# Editing a minibinder against a Corynebacterium YbjN domain

The target was a YbjN domain-containing protein from Corynebacterium.

Target sequence: MSEQKIPALTFERVTDAMKGFHITLWPTEDPNVATANLNGFRVTFALLNSVLIVRADNPTDLSSDSGVPTLHLAANQVNCSGFGVKAVVADREENLMVRTECDLPIAAGISEEQLSAALRGAVDEVLAGQERVAQAAEGLLDQQKGS

Starting binder sequence: MDLEEFLEEFEEFLENPPENEEDQLEELKEILELMKEFFSSLGDDDWDDRWKLRILFYSMRREFRKFKRKFGEEGAEELEEEIEEFEEVLAEQ

Predicted structure:
């Protein structure tokens, strides 16, 4: 009997798995990159050199030139806590944006069940990361008020 | 209503929330009650729907945070407590 080979990851399999969740990814100019709006979060999916990347972007109401480092400190707390997500504050526009990212190096081959679980987990982690940054920022602000 | 219809109603709230404080707070309360109802109807094997509710909960927390920033924390204490209690229920997975 032949051994079943676990197929290599392709971006079409990412798109198909998300469609199985009833989530249609919107294409970009890059065929290995697509986005979704998940209940108001903009989430980007990318496959680069066998790394599956899931990224959430959350613009805030904080001005980029406010001079208040609260979000940057909060993102640093999340990054230092050992969660599997990376948090960054970007200030390219008038308001600060919090970006969380999960980078999953995919071993040779991934089953459909493994892919579905990885995608659910990565989406959950990047959105949980957004919540962790927001909670850390609130905690920092509460410490300032309490002093 | 089913989960997909609920998700569509939440999207409508995101695009067009009530402008006054009392109406927006009441709608957030209704959203949380619907999330609790859907969660209570799910079995242990409903992995995709439980995952979708967790994603929705993150979005609801963000919207409640925006609410408090816009209108202050007065009058929102009961909803905040309910949100924290439900978060503990979701975390037991």
């Amino acid at each position: 009997m032949s051994e079943q080979k676990i197929p290599a990851l392709t971006f079409e399999r990412v798109t198909d798995a998300m469609k199985g969740f009833h989530i249609t990814l919107w294409p970009t100019e890059d065929p290995n990159v697509a986005t979704a709006n998940l209940n108001g979060f903009r989430v980007t999916f990318a496959l680069l050199n066998s790394v599956l990347i899931v990224r959430a972007d959350n613009p805030t109401d904080l001005s980029s030139d406010s001079g208040v480092p609260t979000l940057h400190l909060a993102a640093n707390q999340v990054n230092c806590s050992g969660f599997g997500v990376k948090a960054v504050v970007a200030d390219r526009e008038e308001n600060l944006m919090v970006r969380t990212e999960c980078d999953l190096p995919i071993a040779a081959g991934i089953s459909e069940e493994q892919l579905s679980a990885a995608l659910r987990g990565a989406v959950d982690e990047v959105l949980a990361g957004q919540e962790r940054v927001a909670q850390a920022a609130e905690g920092l602000l509460d410490q300032q008020k309490g002093s | 209503m089913d989960l997909e219809e609920f998700l569509e109603e939440f999207e409508e709230f995101l695009e067009n929330p009530p402008e006054n404080e009392e109406d927006q707070l009441e709608e957030l309360k209704e959203i949380l009650e619907l999330m609790k109802e859907f969660f209570s109807s799910l079995g242990d094997d409903d992995w995709d729907d439980r995952w979708k509710l967790r994603i929705l909960f993150y979005s609801m927390r963000r919207e409640f945070r925006k609410f408090k920033r816009k209108f202050g924390e007065e009058g929102a204490e009961e909803l905040e407590e309910e949100i924290e209690e439900f978060e503990e229920v979701l975390a037991e997975q």

All structures and binding outcomes described here were computed, and none was measured.

## 1. W47->E

The edit W47->E, in the binder's third helix, gave a better predicted binder than the starting sequence. The tryptophan had made no lasting contact with the target, whereas the glutamate formed a salt bridge with target R120. Binder D48 already paired with that arginine, so the gain probably came from placing more negative charge beside it. This design became the parent sequence.

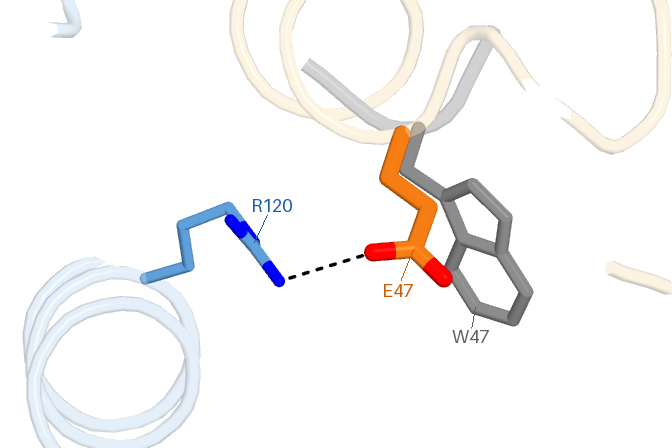
The edit W47->E beside target R120, with the old side chain in gray, the new one in orange and the target in blue. These views use one predicted model apiece and draw its polar contacts as dashes; the description keeps to bonds found in a majority of the models.

## 2. R62->W

With R62->W, in helix 3, the design was a much poorer predicted binder than the parent sequence. The arginine had hydrogen-bonded to the backbone of target G40 and to target N58, while lying against G40 and F41. With tryptophan, the binder could not be placed reliably on the target. A rigid, bulky ring was presumably unable to replace a flexible side chain with a hydrogen-bonding tip. R62 was kept.

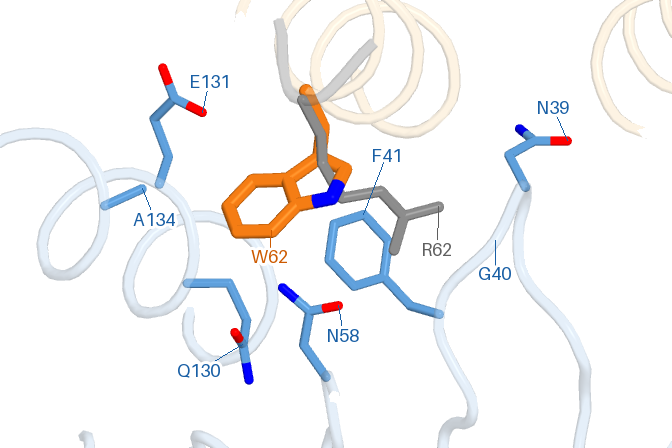
The edit R62->W, shown with target residues including N39, G40, F41 and N58.

## 3. F13->Y

F13->Y, in helix 1, made the design neither a better nor a poorer predicted binder. Neither ring stayed in contact with the target, so the added hydroxyl apparently had nothing to offer the interface. The parent sequence was unchanged.

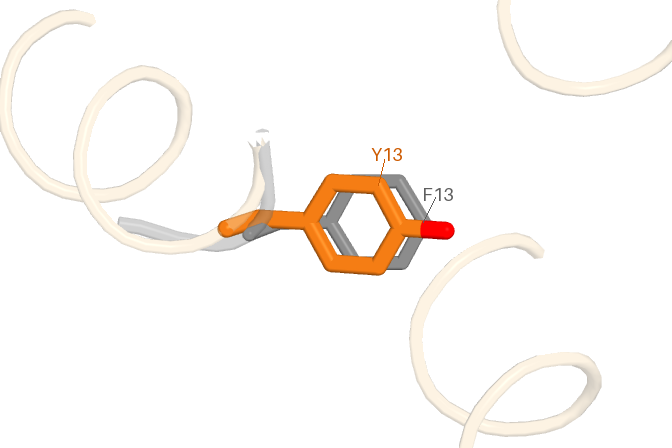
The edit F13->Y, with no target residue near enough to be drawn.

## 4. I55->R

A much poorer predicted binder resulted from I55->R, in helix 3. The isoleucine had rested on target V123 and L127, a hydrophobic patch on a helix. Arginine still touched L127 and hydrogen-bonded to target N39, but it left V123. Binder W51 gained a hydrogen bond to target D124, while binder F10 and L14 lost their packing against N39, and binder D48 its packing against target F21.

The new hydrogen bonds evidently did not compensate, perhaps because a charged group is costly to bury against a nonpolar surface. The edit was discarded.

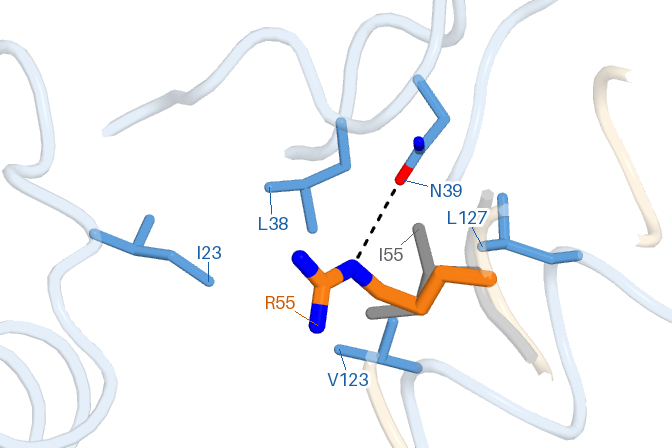
The edit I55->R among target I23, L38, N39, V123 and L127.

## 5. K52->F

The design carrying K52->F, in helix 3, was a far poorer predicted binder. Lysine had lain along target F21 and donated a hydrogen bond to its backbone. Phenylalanine, which has no side-chain donor, leaned on target H22 and I23 instead. Binder L3 also came to touch H22, and binder R62 stopped packing against target G40. Extra nonpolar contact with this loop seemed a poor substitute for what lysine provided, and K52 stayed.

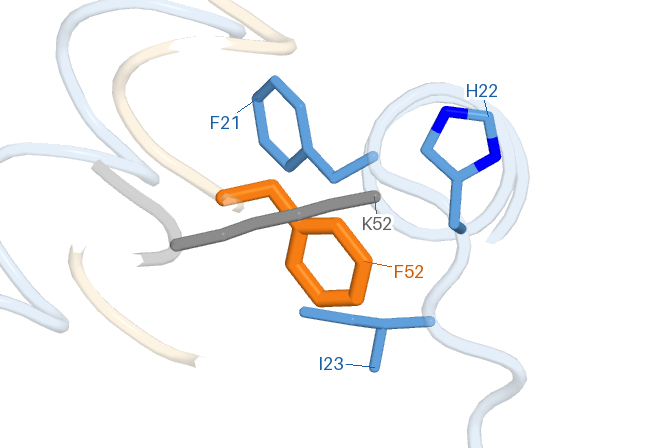
The edit K52->F next to target F21, H22 and I23.

## 6. R65->A

R65->A, further along helix 3, produced a much poorer predicted binder. The arginine had formed salt bridges with target E131 and E138 and had packed against A134 and E138. The alanine design had no dependable modelled position on the target. A methyl group offers neither charge nor reach, which suggested that the arginine helped anchor the binder to this acidic stretch of helix. The parent sequence kept R65.

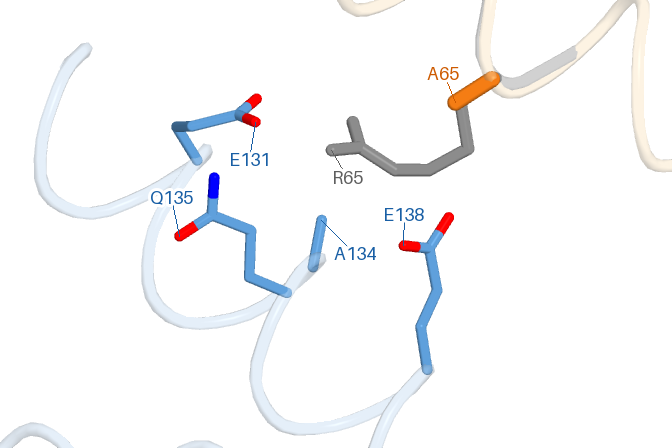
The edit R65->A, with the variant laid onto the earlier design's pose, near target E131, A134, Q135 and E138.

## 7. R61->K

After R61->K, also in helix 3, the design was about as good a predicted binder as the parent sequence. Lysine reproduced both the packing and the salt bridge that arginine had made with target E131. Either long, positive side chain appeared to serve here. With no gain, the edit was not carried forward.

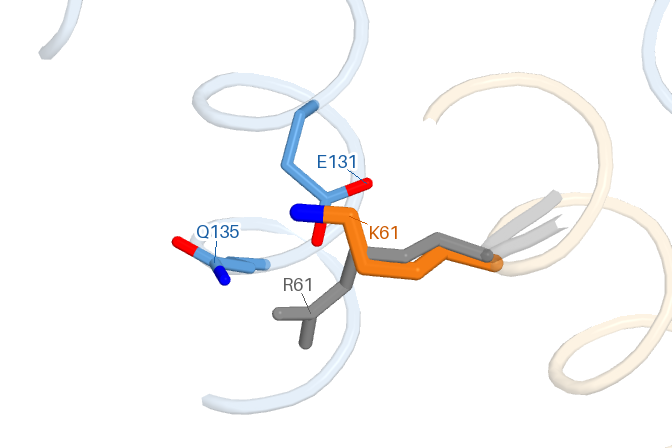
The edit R61->K beside target E131 and Q135.

## 8. W51->F

The helix 3 edit W51->F yielded a better predicted binder. Tryptophan had contacted target F21, I23, R120 and V123 and had hydrogen-bonded to the backbone of R120. Phenylalanine stayed against F21, R120 and V123, giving up I23 and the hydrogen bond. Meanwhile, binder I55 gained packing against target N39, and binder Y58 against target D124.

The smaller ring may have let the helix settle more closely while still covering the hydrophobic surface. This design, containing E47 and F51, became the parent sequence.

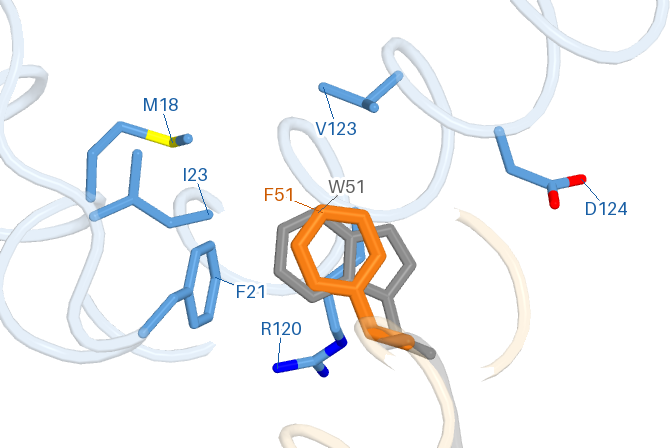
The edit W51->F, surrounded by target residues including F21, I23, R120 and V123.

## 9. K52->N

K52->N left the design a much poorer predicted binder. Asparagine preserved the hydrogen bond to the backbone of target F21 but lacked lysine's packing against that residue. Contacts with target N39 suffered too: binder E11 lost the hydrogen bonds it made there in the parent sequence, and binder I55 lost its packing. The bond to F21 was thus not sufficient, and lysine's length or charge probably mattered as well. The edit was dropped.

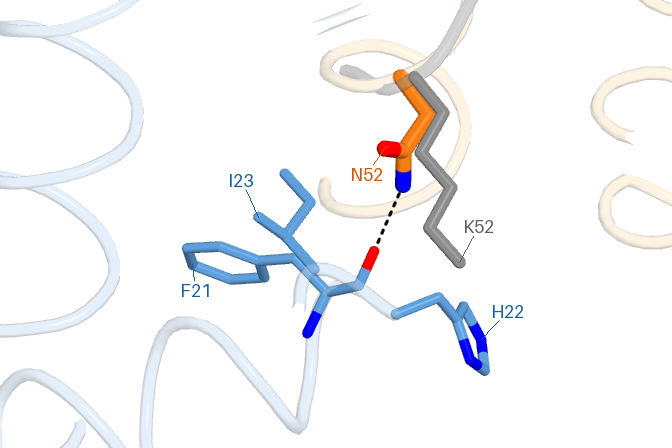
The edit K52->N near target F21, H22 and I23.

## 10. S59->G

Introducing S59->G in helix 3 made for a far poorer predicted binder. Serine had sat against target N39 and hydrogen-bonded to its backbone, whereas glycine only grazed N39 and F41. Binder I55 traded its packing against N39 for a hydrogen bond from its own backbone, binder R62 gained packing against target N58, and binder E11 lost its bond to the N39 side chain.

Removing the side chain probably left a gap, and glycine also tends to destabilize helices. S59 was retained.

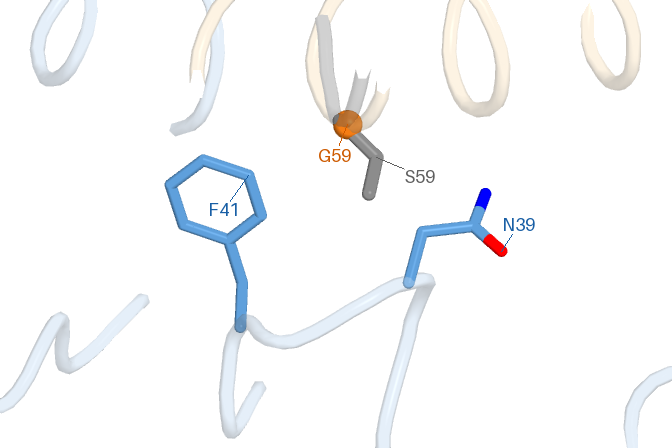
The edit S59->G facing target N39 and F41.

## 11. L56->Y

The L56->Y design, edited in helix 3, was a much poorer predicted binder. Leucine had only brushed target N39 in the parent sequence, and tyrosine pressed against it. Binder S59 gained a hydrogen bond to N39 and binder K52 touched target H22, but binder F10 and E11 lost their packing and hydrogen bonds, respectively, with N39. The larger ring may have crowded helix 1 away from this target loop. The edit was not kept.

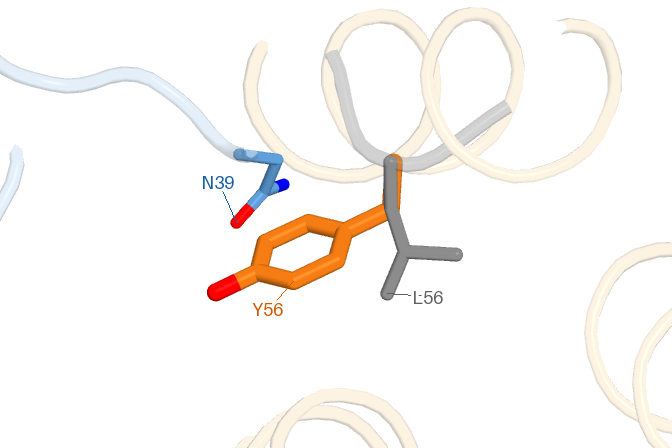
The edit L56->Y beside target N39.

## 12. R54->K

R54->K, in helix 3, gave a comparable predicted binder. Arginine had formed a salt bridge with target D124, which lysine scarcely reached. Binder E11 also lost its hydrogen bond to the backbone of target N39. Neither interaction therefore looked essential, at least with a positive charge still near D124. The parent sequence kept R54.

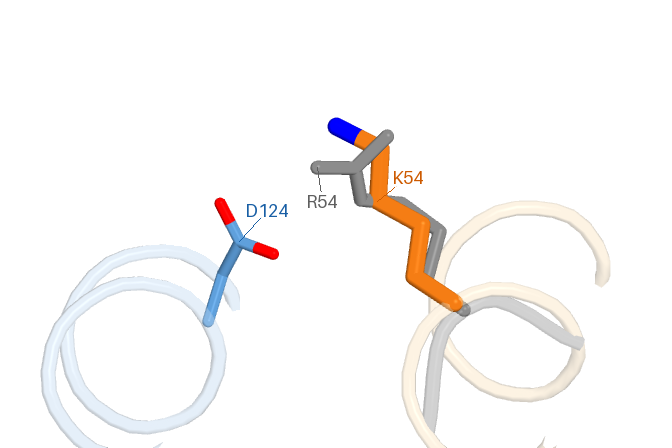
The edit R54->K next to target D124.

## 13. K52->V

With K52->V, the design was a far poorer predicted binder than the parent sequence. No trustworthy model of the complex emerged, so no new contacts could be assigned. Valine is short, uncharged and unfavorable in helices, and its side chain could not have supplied lysine's hydrogen bond to target F21. Any of these differences might have contributed. Lysine remained.

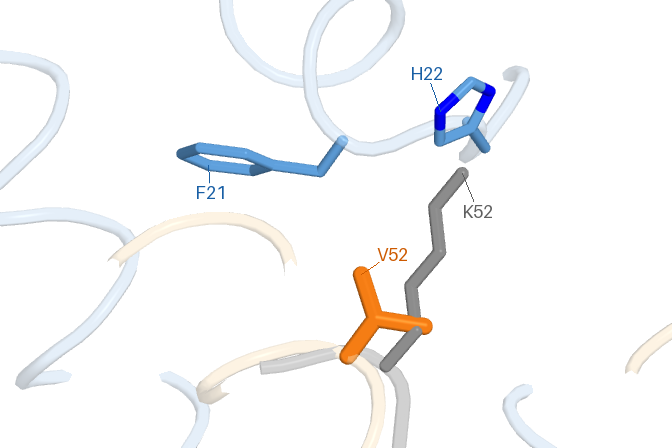
The edit K52->V near target F21 and H22.

## 14. R65->Q

A much poorer predicted binder came from R65->Q. As with alanine, the binder's placement became uncertain. Glutamine is polar and fairly long, but it cannot form the salt bridges that arginine made with target E131 and E138. Together, these designs suggested a need for positive charge with enough reach to span the glutamates. The edit was discarded.

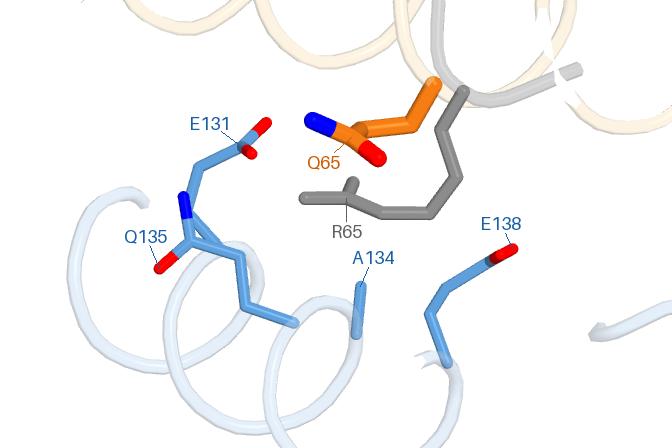
The edit R65->Q, shown with target E131, A134, Q135 and E138.

## 15. K52->Q

K52->Q gave a much poorer predicted binder. Glutamine matched lysine's packing against target F21 and its hydrogen bond to the backbone, so the local contacts did not explain the result. Further away, binder E11 and I55 lost their contacts with target N39, as they had with asparagine.

Every replacement tried at position 52 removed the positive charge, making it a plausible shared cause, though lysine's particular shape could also have mattered. The parent sequence again kept K52.

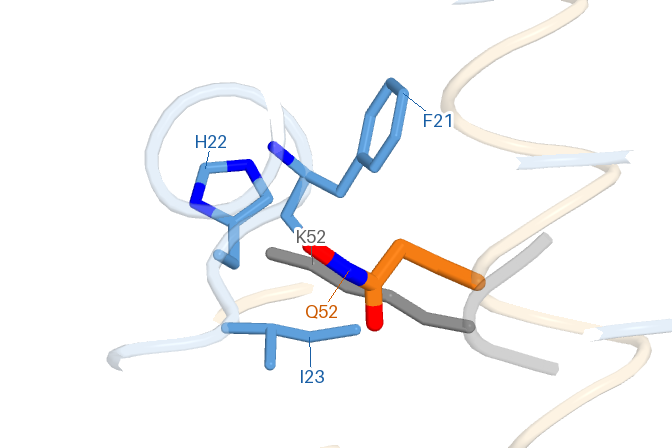
The edit K52->Q alongside target F21, H22 and I23.

## 16. E11->D

Shortening a helix 1 side chain with E11->D produced a better predicted binder. Glutamate had hydrogen-bonded to both the backbone and the side chain of target N39, and aspartate kept only the side-chain bond. The contacts alone did not account for the gain, although a shorter, less flexible acid may have held that bond at a lower entropic cost. D11 joined E47 and F51 in the parent sequence.

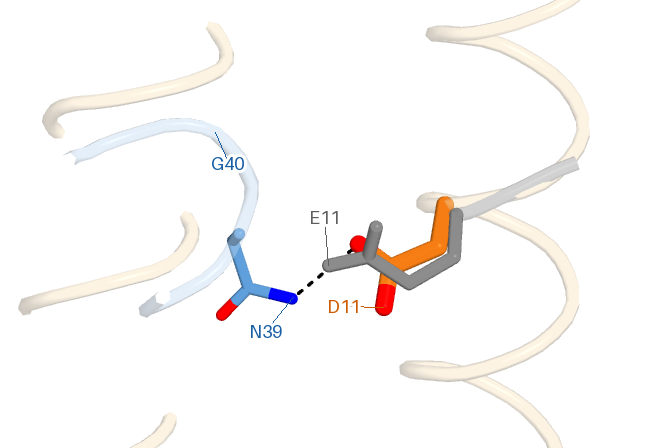
The edit E11->D beside target N39 and G40.

## 17. S59->A

The design with S59->A was an essentially equivalent predicted binder. Alanine still packed against target N39, but lacked serine's hydrogen bond to the N39 backbone and its contact with target F41. Binder R62 rearranged, exchanging hydrogen bonds to target G40 and N58 for a bond to the N39 backbone and packing against G40.

Set beside the glycine result, this suggested that a small side chain that filled the space and supported the helix mattered more than the hydroxyl. The edit was not adopted.

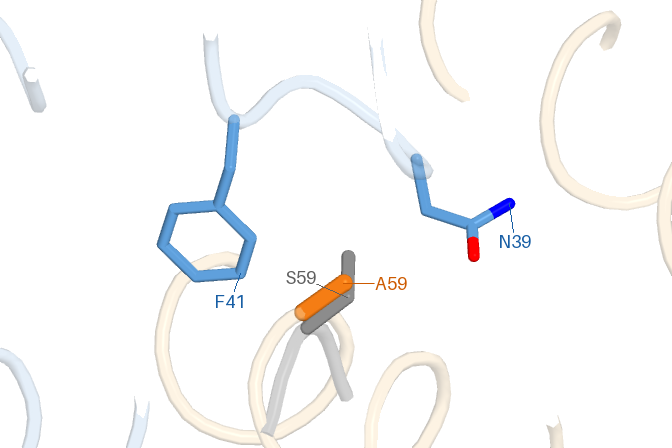
The edit S59->A facing target N39 and F41.

## 18. E4->F

E4->F, near the start of helix 1, resulted in a far poorer predicted binder. Glutamate had been in only marginal contact with target H22, and phenylalanine made no persistent contact at all. Binder L56 gained packing against target N39. These small shifts did not explain so large a loss, and E4 was retained.

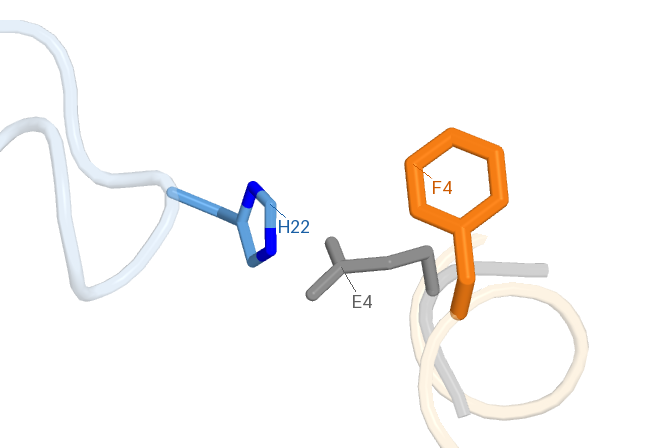
The edit E4->F near target H22.

## The final design and what this target wants

The best sequence was that of design 16, carrying E11->D, W47->E and W51->F. It was a far better predicted binder than the starting sequence, with a confidently modelled interface.

Final binder sequence: MDLEEFLEEFDEFLENPPENEEDQLEELKEILELMKEFFSSLGDDDEDDRFKLRILFYSMRREFRKFKRKFGEEGAEELEEEIEEFEEVLAEQ

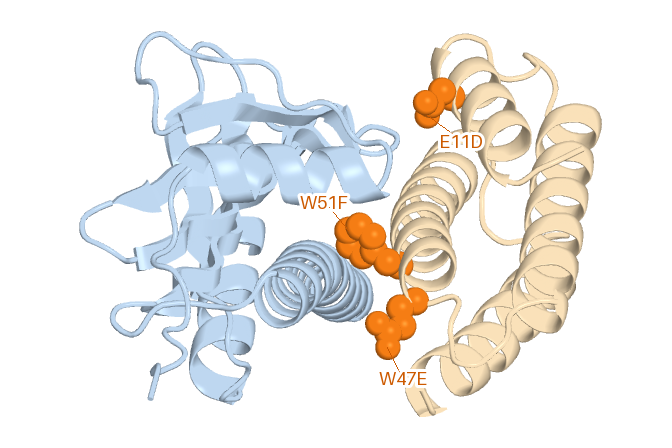
The whole final complex, with the target in pale blue, the binder in pale orange and the side chains that differ from the start as orange spheres.

The predictions favor a binder whose third helix carries most of the interface, with a hydrophobic center. Binder F51, preferred to tryptophan, covers target F21 and V123, and binder I55 covers L38, V123 and L127. Binder Y58, which was never edited, lies against target F41, L127 and A128.

Around that center, the predictions favor complementary charges: acids at binder positions 47 and 48 for target R120, arginine or lysine at 54 and 61 for target D124 and E131, and arginine at 65 for E131 and E138. They also favor lysine at binder 52 against target F21, and arginine at 62 for the G40 backbone and N58. Around target N39, the preferred binder residues are aspartate at 11 and serine or alanine at 59, with F10 and L14 packing alongside.

On these predictions, the binder edits to avoid are neutral replacements at 52 or 65, arginine at 55, glycine at 59, and the aromatic rings tried at 4, 56 and 62.